Side-chain replacements in a minibinder against ribosomal RNA large subunit methyltransferase H

The target was ribosomal RNA large subunit methyltransferase H from Christiangramia forsetii.

Target sequence: MTIKLVCIGKTDKKELEALIKIYSDRLQHYIKFEFEIIPDLKKTKNLDENQQKSKEGELILSGVQNSDFVVLLDENGKQFSSESFSEYIQKRMNTGLKRLIFVIGGPYGFSEEVYKRADSKISLSKMTFSHQMVRLFFTEQLYRAFTILKNEPYHHR

Starting binder sequence: MSELEREIIALKIRLPQLNHELIELLDSKNPDLEQLADVVEEFMDVRDELVEKEEELEEAEAASGSHQ

The predicted pose of the binder on its target:
Amino acid sequence: MTIKLVCIGKTDKKELEALIKIYSDRLQHYIKFEFEIIPDLKKTKNLDENQQKSKEGELILSGVQNSDFVVLLDENGKQFSSESFSEYIQKRMNTGLKRLIFVIGGPYGFSEEVYKRADSKISLSKMTFSHQMVRLFFTEQLYRAFTILKNEPYHHR
Amino acid sequence: MSELEREIIALKIRLPQLNHELIELLDSKNPDLEQLADVVEEFMDVRDELVEKEEELEEAEAASGSHQ
Repeated sequence: MTIKLVCIGKTDKKELEALIKIYSDRLQHYIKFEFEIIPDLKKTKNLDENQQKSKEGELILSGVQNSDFVVLLDENGKQFSSESFSEYIQKRMNTGLKRLIFVIGGPYGFSEEVYKRADSKISLSKMTFSHQMVRLFFTEQLYRAFTILKNEPYHHR
Repeated sequence: MSELEREIIALKIRLPQLNHELIELLDSKNPDLEQLADVVEEFMDVRDELVEKEEELEEAEAASGSHQ
């Protein structure tokens, strides 16, 4: 199974990028992990929120195949402990799924078309984070889930 | 309020503090990646504890039959 994280827009700070890379590099020992950045839309000052969400959604969905399991990182999604998230990941692997795709939206969230395509929604926290910080916390959570599945000492601190 | 409810409130206060610390470290002159990783990992530990305690509270409320 391949796990893919899809984000909109570049990572703002190189230290944040470096920190995400630490966890994504560790993930490669457990599973094929891909991190895709969809470039920011040009000339967005001429778009309202719904128009921007719709154009972003078209770009997100253009990379999605019918067989993909698509999970949105959404504040209204199901919240997981690290242990229950590890079980969620294990369940997806046990089904013979080829690609598990997690999506972080742009600043205005997701279009209706993206919500209609999605198979599931998860939430990292009831707190509101910038889409930049969500990238970091999700990548660490995914790495932590694999250390739990492999019974490796990581989150004991 | 119960001890469990007090613990949940404390964790809900701690999470924004850790997020703010992380942002301050990222904005600092010479961010230390090891220190940054430590703060991220503490944030996720506290987050896990909060999720688990909120589930515990839901179970306790269902068991008490407070809506009987």

All structures were computer models, and every effect on binding was predicted from them rather than measured.

1. The first mutant combined E41→F and E54→Q in the binder's second helix, and the predicted effect was neutral. E41 had hydrogen-bonded to target Y23 and Y154. Phenylalanine gave up those bonds but rested against target R144, Y154 and H156, and a backbone hydrogen bond to R144 survived. Q54 lost the salt bridge to target K126 and only grazed Q79. The ring's packing may have offset the polar losses. Neither replacement was kept.

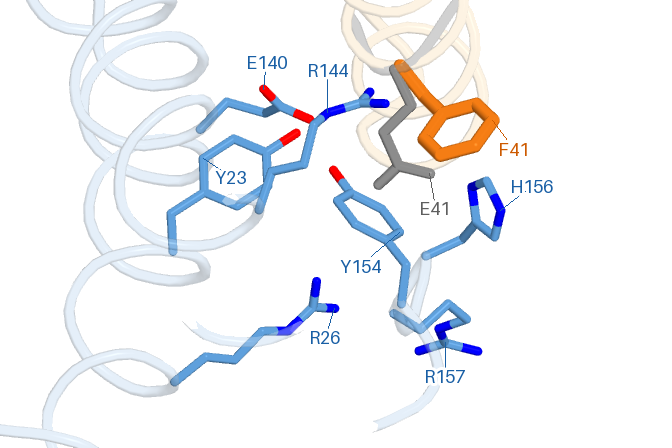
Binder E41→F, with the old side chain in gray, the new one in orange, and target residues including Y23, R144, Y154 and H156 in blue. In every panel, a dashed line is a polar contact in that particular model; only those that persist from model to model count as bonds in the text.

2. L36→M and E52→Q, both in helix 2, had a slightly positive predicted effect. M36 lay against target L19 as leucine had, while Q52 lost a marginal contact with target S81. Elsewhere, binder I23 reached target M133, binder L33 reached target L19, and binder E54 hydrogen-bonded to target Q79. Flexible methionine may have let the helices settle more closely, although neither replacement was tested alone. This mutant became the parent sequence.

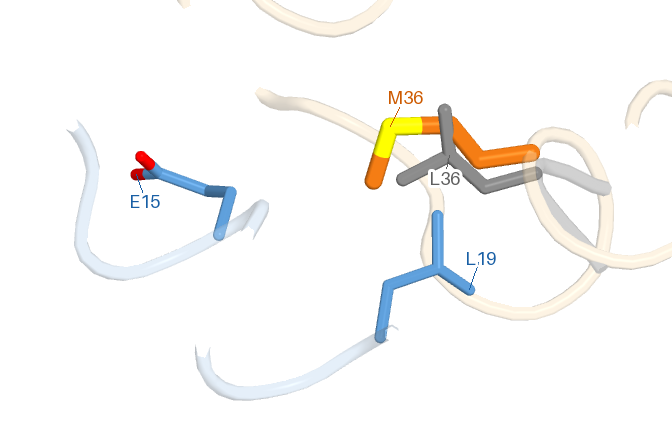
Binder L36→M beside target E15 and L19.

3. With P31→H in the connecting loop and M36→I in helix 2, the predicted effect was negative. H31 stayed against target E15 and added a hydrogen bond to it, and I36 touched target E15 as well as L19. However, binder L26 lost target E15 and L16, and binder I23 lost target M133. The local gains apparently came at the expense of helix 1, and the parent sequence was retained.

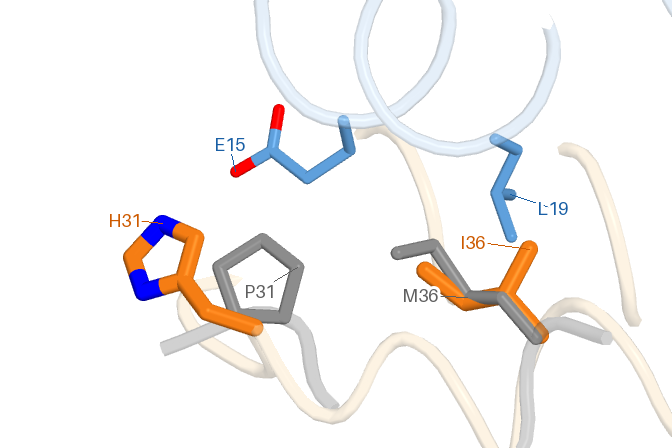
Binder M36→I and P31→H with target E15 and L19.

4. E41→F on its own made no appreciable difference to predicted binding. Hydrogen bonds to target Y23 and Y154 were again exchanged for ring contacts with R144, Y154 and H156. This suggested that polar bonding and aromatic packing were of similar value at this spot. The parent sequence kept E41.

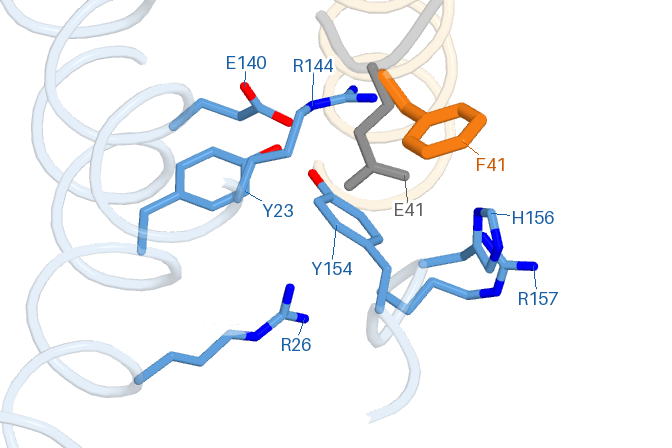
Binder E41→F among target Y23, R144, Y154 and H156.

5. The predicted effect of L15→A in helix 1 with E41→D in helix 2 was probably negative. Alanine, like leucine before it, only brushed target M127. D41 preserved the hydrogen bonds to target Y23 and Y154 and added one to H156, but its carboxylate sat close to that of target E140. Repulsion between the acids was a plausible cost, as was packing lost by binder I23, V40 and V51. Both replacements were dropped.

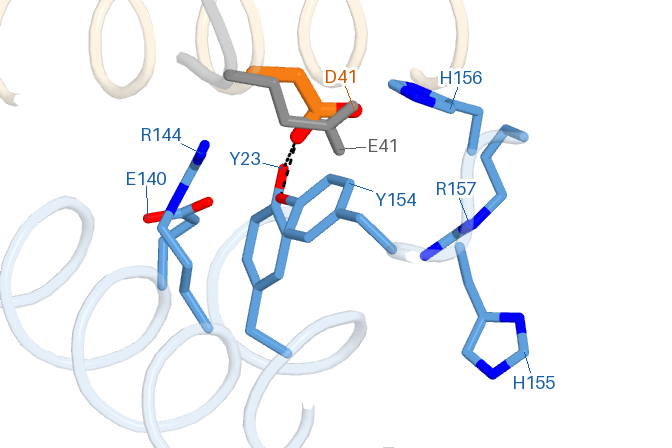
Binder E41→D with target Y23, E140, Y154 and H156.

6. K12→R in helix 1 was neutral in the prediction. Lysine had made no lasting contact with the target, and arginine came near the similarly charged target K126. The position seemed too peripheral for that pairing to matter much, and the parent sequence was left alone.

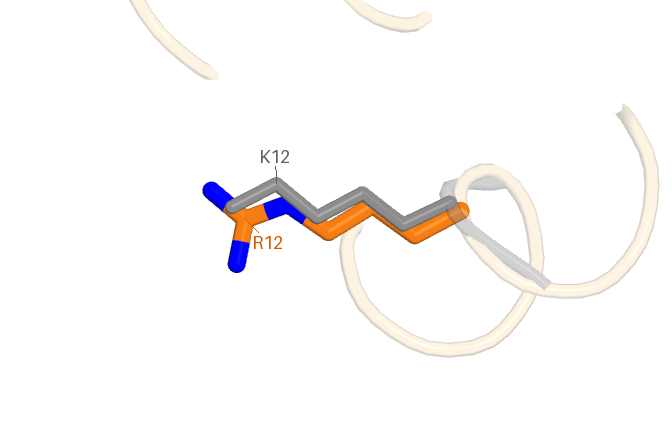
Binder K12→R, with no target residue near enough to be drawn.

7. Pairing L33→I with M44→Q in helix 2 left predicted binding about level. I33 touched target E15 in place of A18 and L19. M44 had rested on target F137, E140 and Q141, whereas Q44 hydrogen-bonded to E140, Q141 and the F137 backbone. These bonds suited a partly polar site and may have balanced the losses, which included the salt bridge from binder D27 to target K13. The mutant was not carried forward.

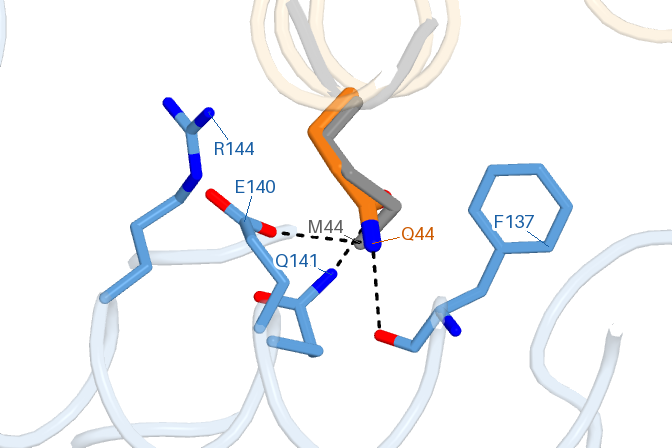
Binder M44→Q with target F137, E140, Q141 and R144.

8. V40→Y in helix 2 had a strongly negative predicted effect. Valine had nestled among target Y23, L136, F137 and E140. With tyrosine, the binder could not be placed reliably, so no new contacts could be assigned. The likeliest explanation was that a large ring did not fit a space suited to valine. V40 stayed.

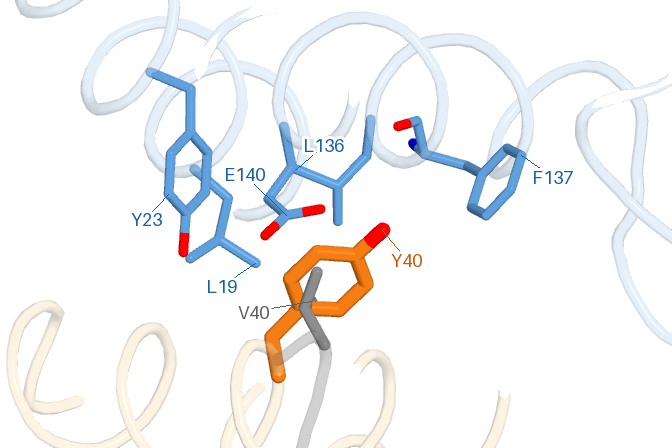
Binder V40→Y with target L19, Y23, L136, F137 and E140.

9. For L15→I in helix 1 and E54→Q in helix 2, the predicted effect was negative. I15 made fuller contact with target M127, but Q54 gave up both the salt bridge to target K126 and the hydrogen bond to Q79. Binder I23, L33 and V51 also lost some packing. Since E54→Q had been tolerated in mutant 1, the broken salt bridge alone seemed an insufficient explanation. The parent sequence was unchanged.

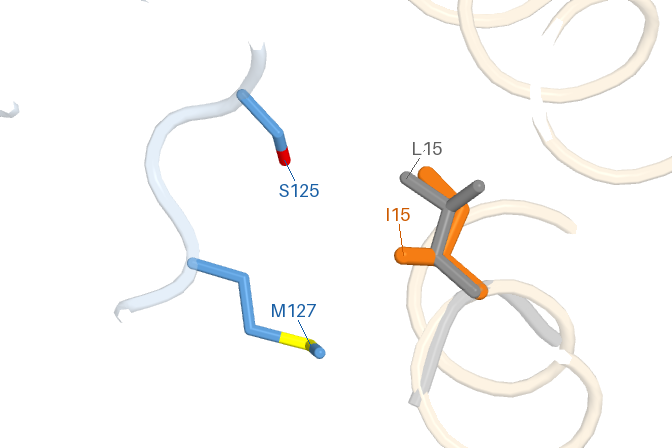
Binder L15→I beside target S125 and M127.

10. P16→A and N19→Y, both in helix 1, produced a positive predicted effect. N19 had touched target M127 and F129, and tyrosine extended that contact to M133 and F137. A16 retained only a trace of proline's contact with target M127. The ring plausibly covered this hydrophobic patch better than a small amide, and removing proline may have steadied the helix, but the two contributions were not separated. The gain came even though binder E41 lost its hydrogen bonds to target Y23 and Y154. Both replacements entered the parent sequence.

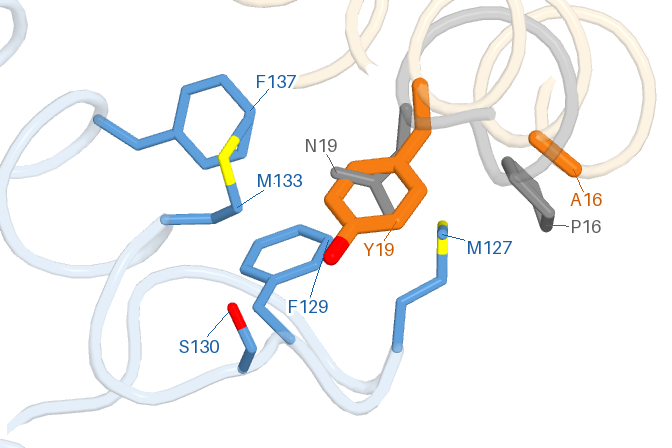
Binder N19→Y and P16→A with target M127, F129, S130, M133 and F137.

11. A mutant carrying L33→F and M44→Y in helix 2 showed a large negative predicted effect. F33 added target E15 to leucine's contacts with A18, L19 and I22, while Y44 kept target F137 and Q141 but lost E140. Between them, binder V40 came away from target L19, Y23 and L136. One or both rings may have propped the helix off the surface. The mutant was discarded.

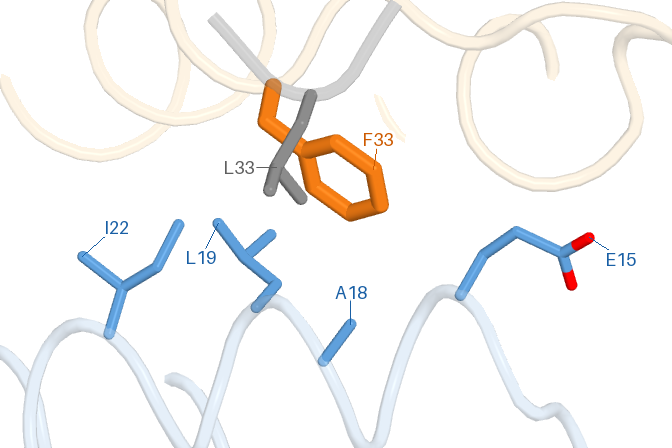
Binder L33→F with target E15, A18, L19 and I22.

12. Y19→F together with L26→Q in helix 1 was negative in its predicted effect. F19 covered the same target residues as tyrosine. L26 had lain against target E15, L16 and M133, but Q26 touched only K13, and binder I23 also lost target M133. Loss of nonpolar packing at position 26 was the more visible explanation, though a role for the tyrosine hydroxyl could not be excluded. Y19 and L26 remained.

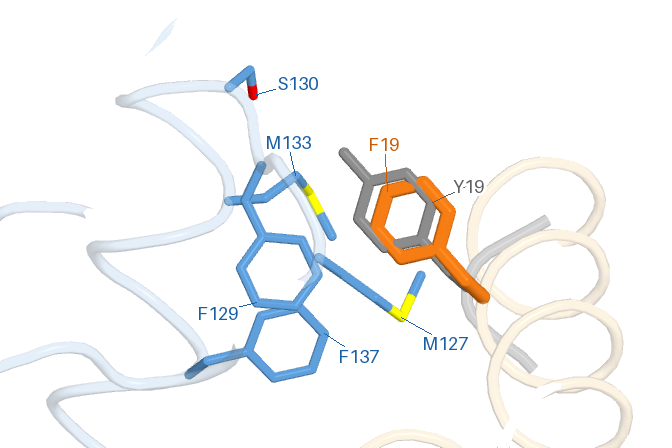
Binder Y19→F with target M127, F129, S130, M133 and F137.

13. Little changed in the prediction with L26→I in helix 1 and Q52→S in helix 2. I26 held on to target M133 and traded E15 and L16 for K13 and L19. S52 made no consistent contact where glutamine had skimmed target S81. Read alongside mutant 12, this suggested that hydrophobic character mattered more than exact shape at position 26. The parent sequence stood.

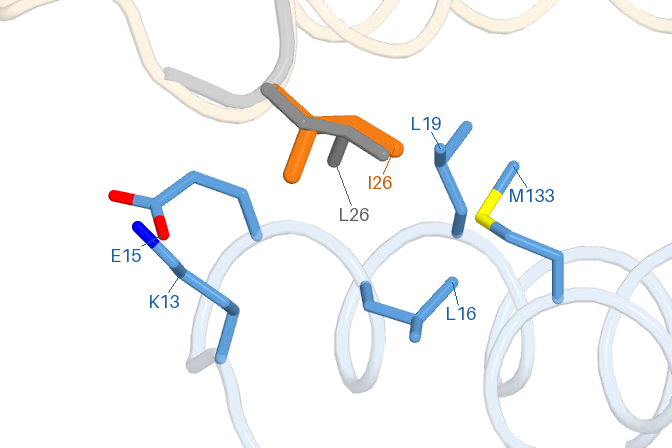
Binder L26→I among target K13, E15, L16, L19 and M133.

14. The loop replacement P31→A had a neutral predicted effect. Proline's contact with target E15 disappeared, and a distant salt bridge formed between binder E58 and target K126. The loop contact appeared to be either minor or compensated. P31 was retained.

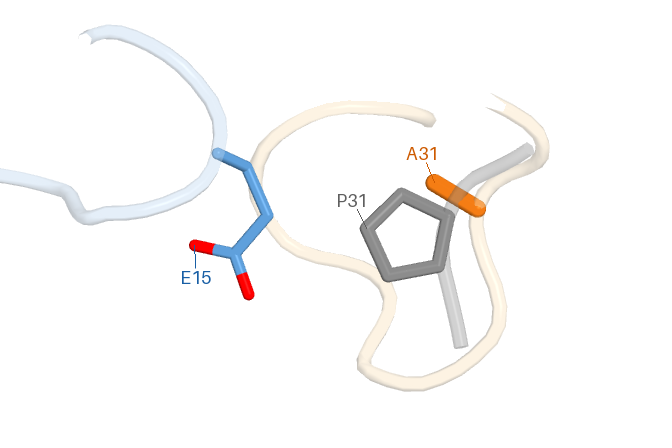
Binder P31→A near target E15.

15. I23→Q and D27→N in helix 1 shifted predicted binding in neither direction. Q23 scarcely reached target M133, which isoleucine had rested on, and N27 replaced the salt bridge to target K13 with a hydrogen bond. Binder Y19 also lost target M127. The contacts did not explain why these losses cost so little. Neither replacement was adopted.

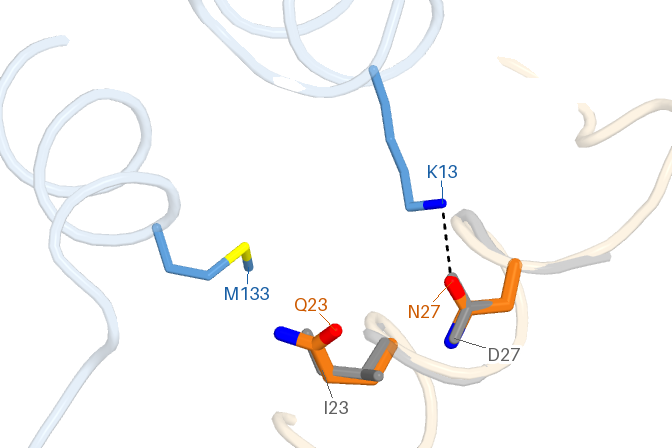
Binder D27→N and I23→Q with target K13 and M133.

16. For F43→L in helix 2, the predicted effect was positive. Phenylalanine had touched target F129 and F137, and leucine kept only F137, so added contact did not account for the gain. One possibility was that a smaller side chain fitted more easily beside binder Y19, which shared this patch. The mutant became the parent sequence.

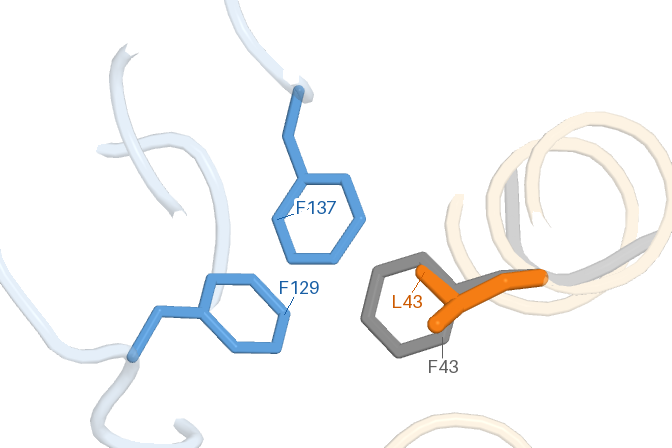
Binder F43→L with target F129 and F137.

17. L43→M, at the same position, gave an essentially neutral predicted effect. Methionine lay against target F137 just as leucine had. Farther off, binder D38 formed a salt bridge with target R157, and binder L33 lost target I22. Either medium-sized nonpolar side chain seemed adequate, and L43 was kept.

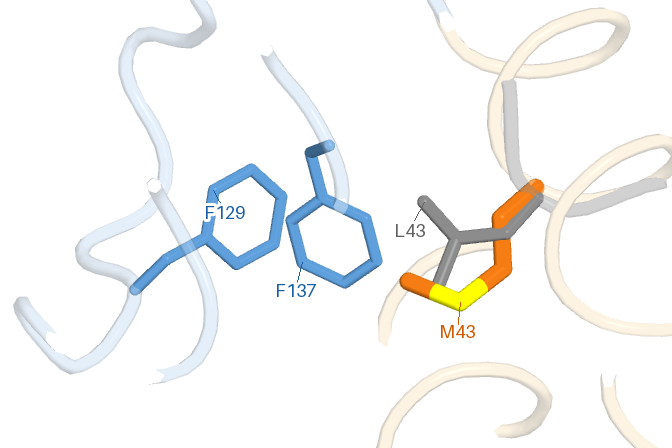
Binder L43→M with target F129 and F137.

18. With L33→M in helix 2, predicted binding held steady. M33 kept target A18 and L19 but lost I22, while binder D45 gained contacts with target R157, including a salt bridge. The site apparently accepted another flexible nonpolar residue. The parent sequence kept leucine.

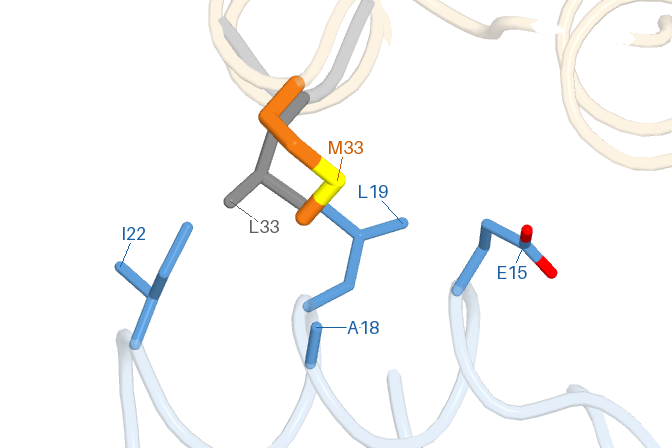
Binder L33→M with target E15, A18, L19 and I22.

19. D38→H in helix 2 had a negligible predicted effect. Neither side chain engaged the target consistently, which probably explained the tolerance. Nearby, binder E41 regained a hydrogen bond to target Y23, and binder V40 exchanged target Y23 for F137. The replacement was not kept.

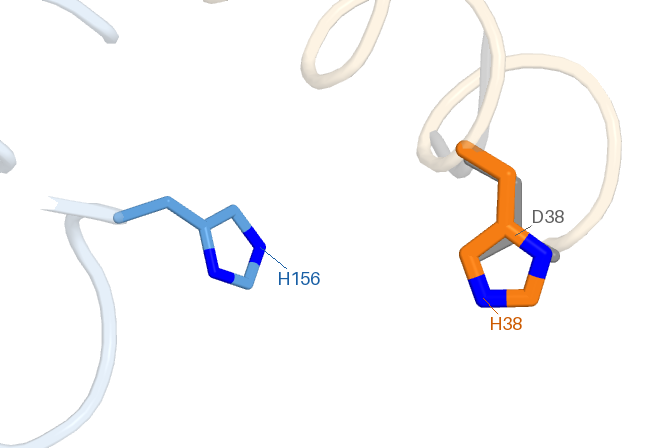
Binder D38→H near target H156.

Mutant 16 was the best design overall. It carried P16→A, N19→Y, L36→M, F43→L and E52→Q, whose combined predicted effect relative to the start was strongly positive.

Final binder sequence: MSELEREIIALKIRLAQLYHELIELLDSKNPDLEQMADVVEELMDVRDELVQKEEELEEAEAASGSHQ

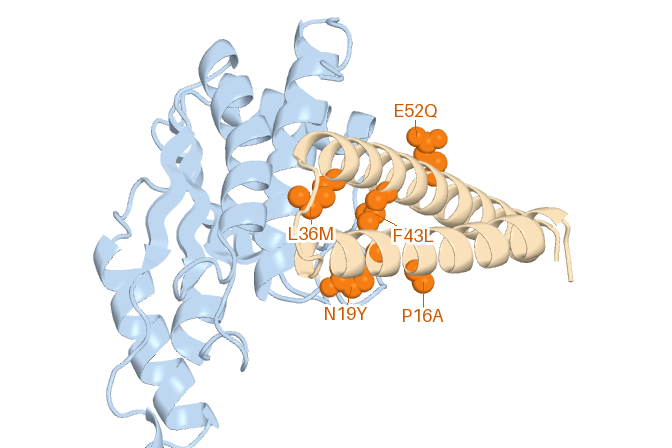
The final complex, with the target in pale blue, the binder in pale orange, and side chains that differ from the start as orange spheres.

The predictions favored close nonpolar coverage of the target patch formed by M127, F129, M133 and F137. In the final model, binder Y19 spanned it and hydrogen-bonded to the backbone of target S130, with binder L22, I23, L26 and L43 covering parts of the same surface. The preferred combination was tyrosine at 19 alongside alanine at 16, leucine or isoleucine at 26, and leucine or methionine rather than phenylalanine at 43. Along helix 2, the models favored a small valine at 40, methionine at 36 against target L19, and leucine or methionine at 33. Position 44 held methionine, though glutamine was tolerated in one paired mutant.

Polar contacts bordered this core, with binder D27, D45 and E54 pairing with target K13, R144 and K126, respectively. Binder R47 hydrogen-bonded to target Q141 and the backbones of F80 and L124, and binder D48 to target S82. Binder L22, D45, R47 and D48 were never replaced, so their importance was inferred only from contacts. Single replacements at binder positions 12, 31 and 38 made little difference, as did phenylalanine at 41.

The predictions argued most strongly against a bulky ring at binder position 40 and against rings at 33 and 44 together. With less certainty, because each came with a second replacement, they also disfavored glutamine at 26, isoleucine at 15 or 36, histidine at 31, and an aspartate at 41 lying close to target E140.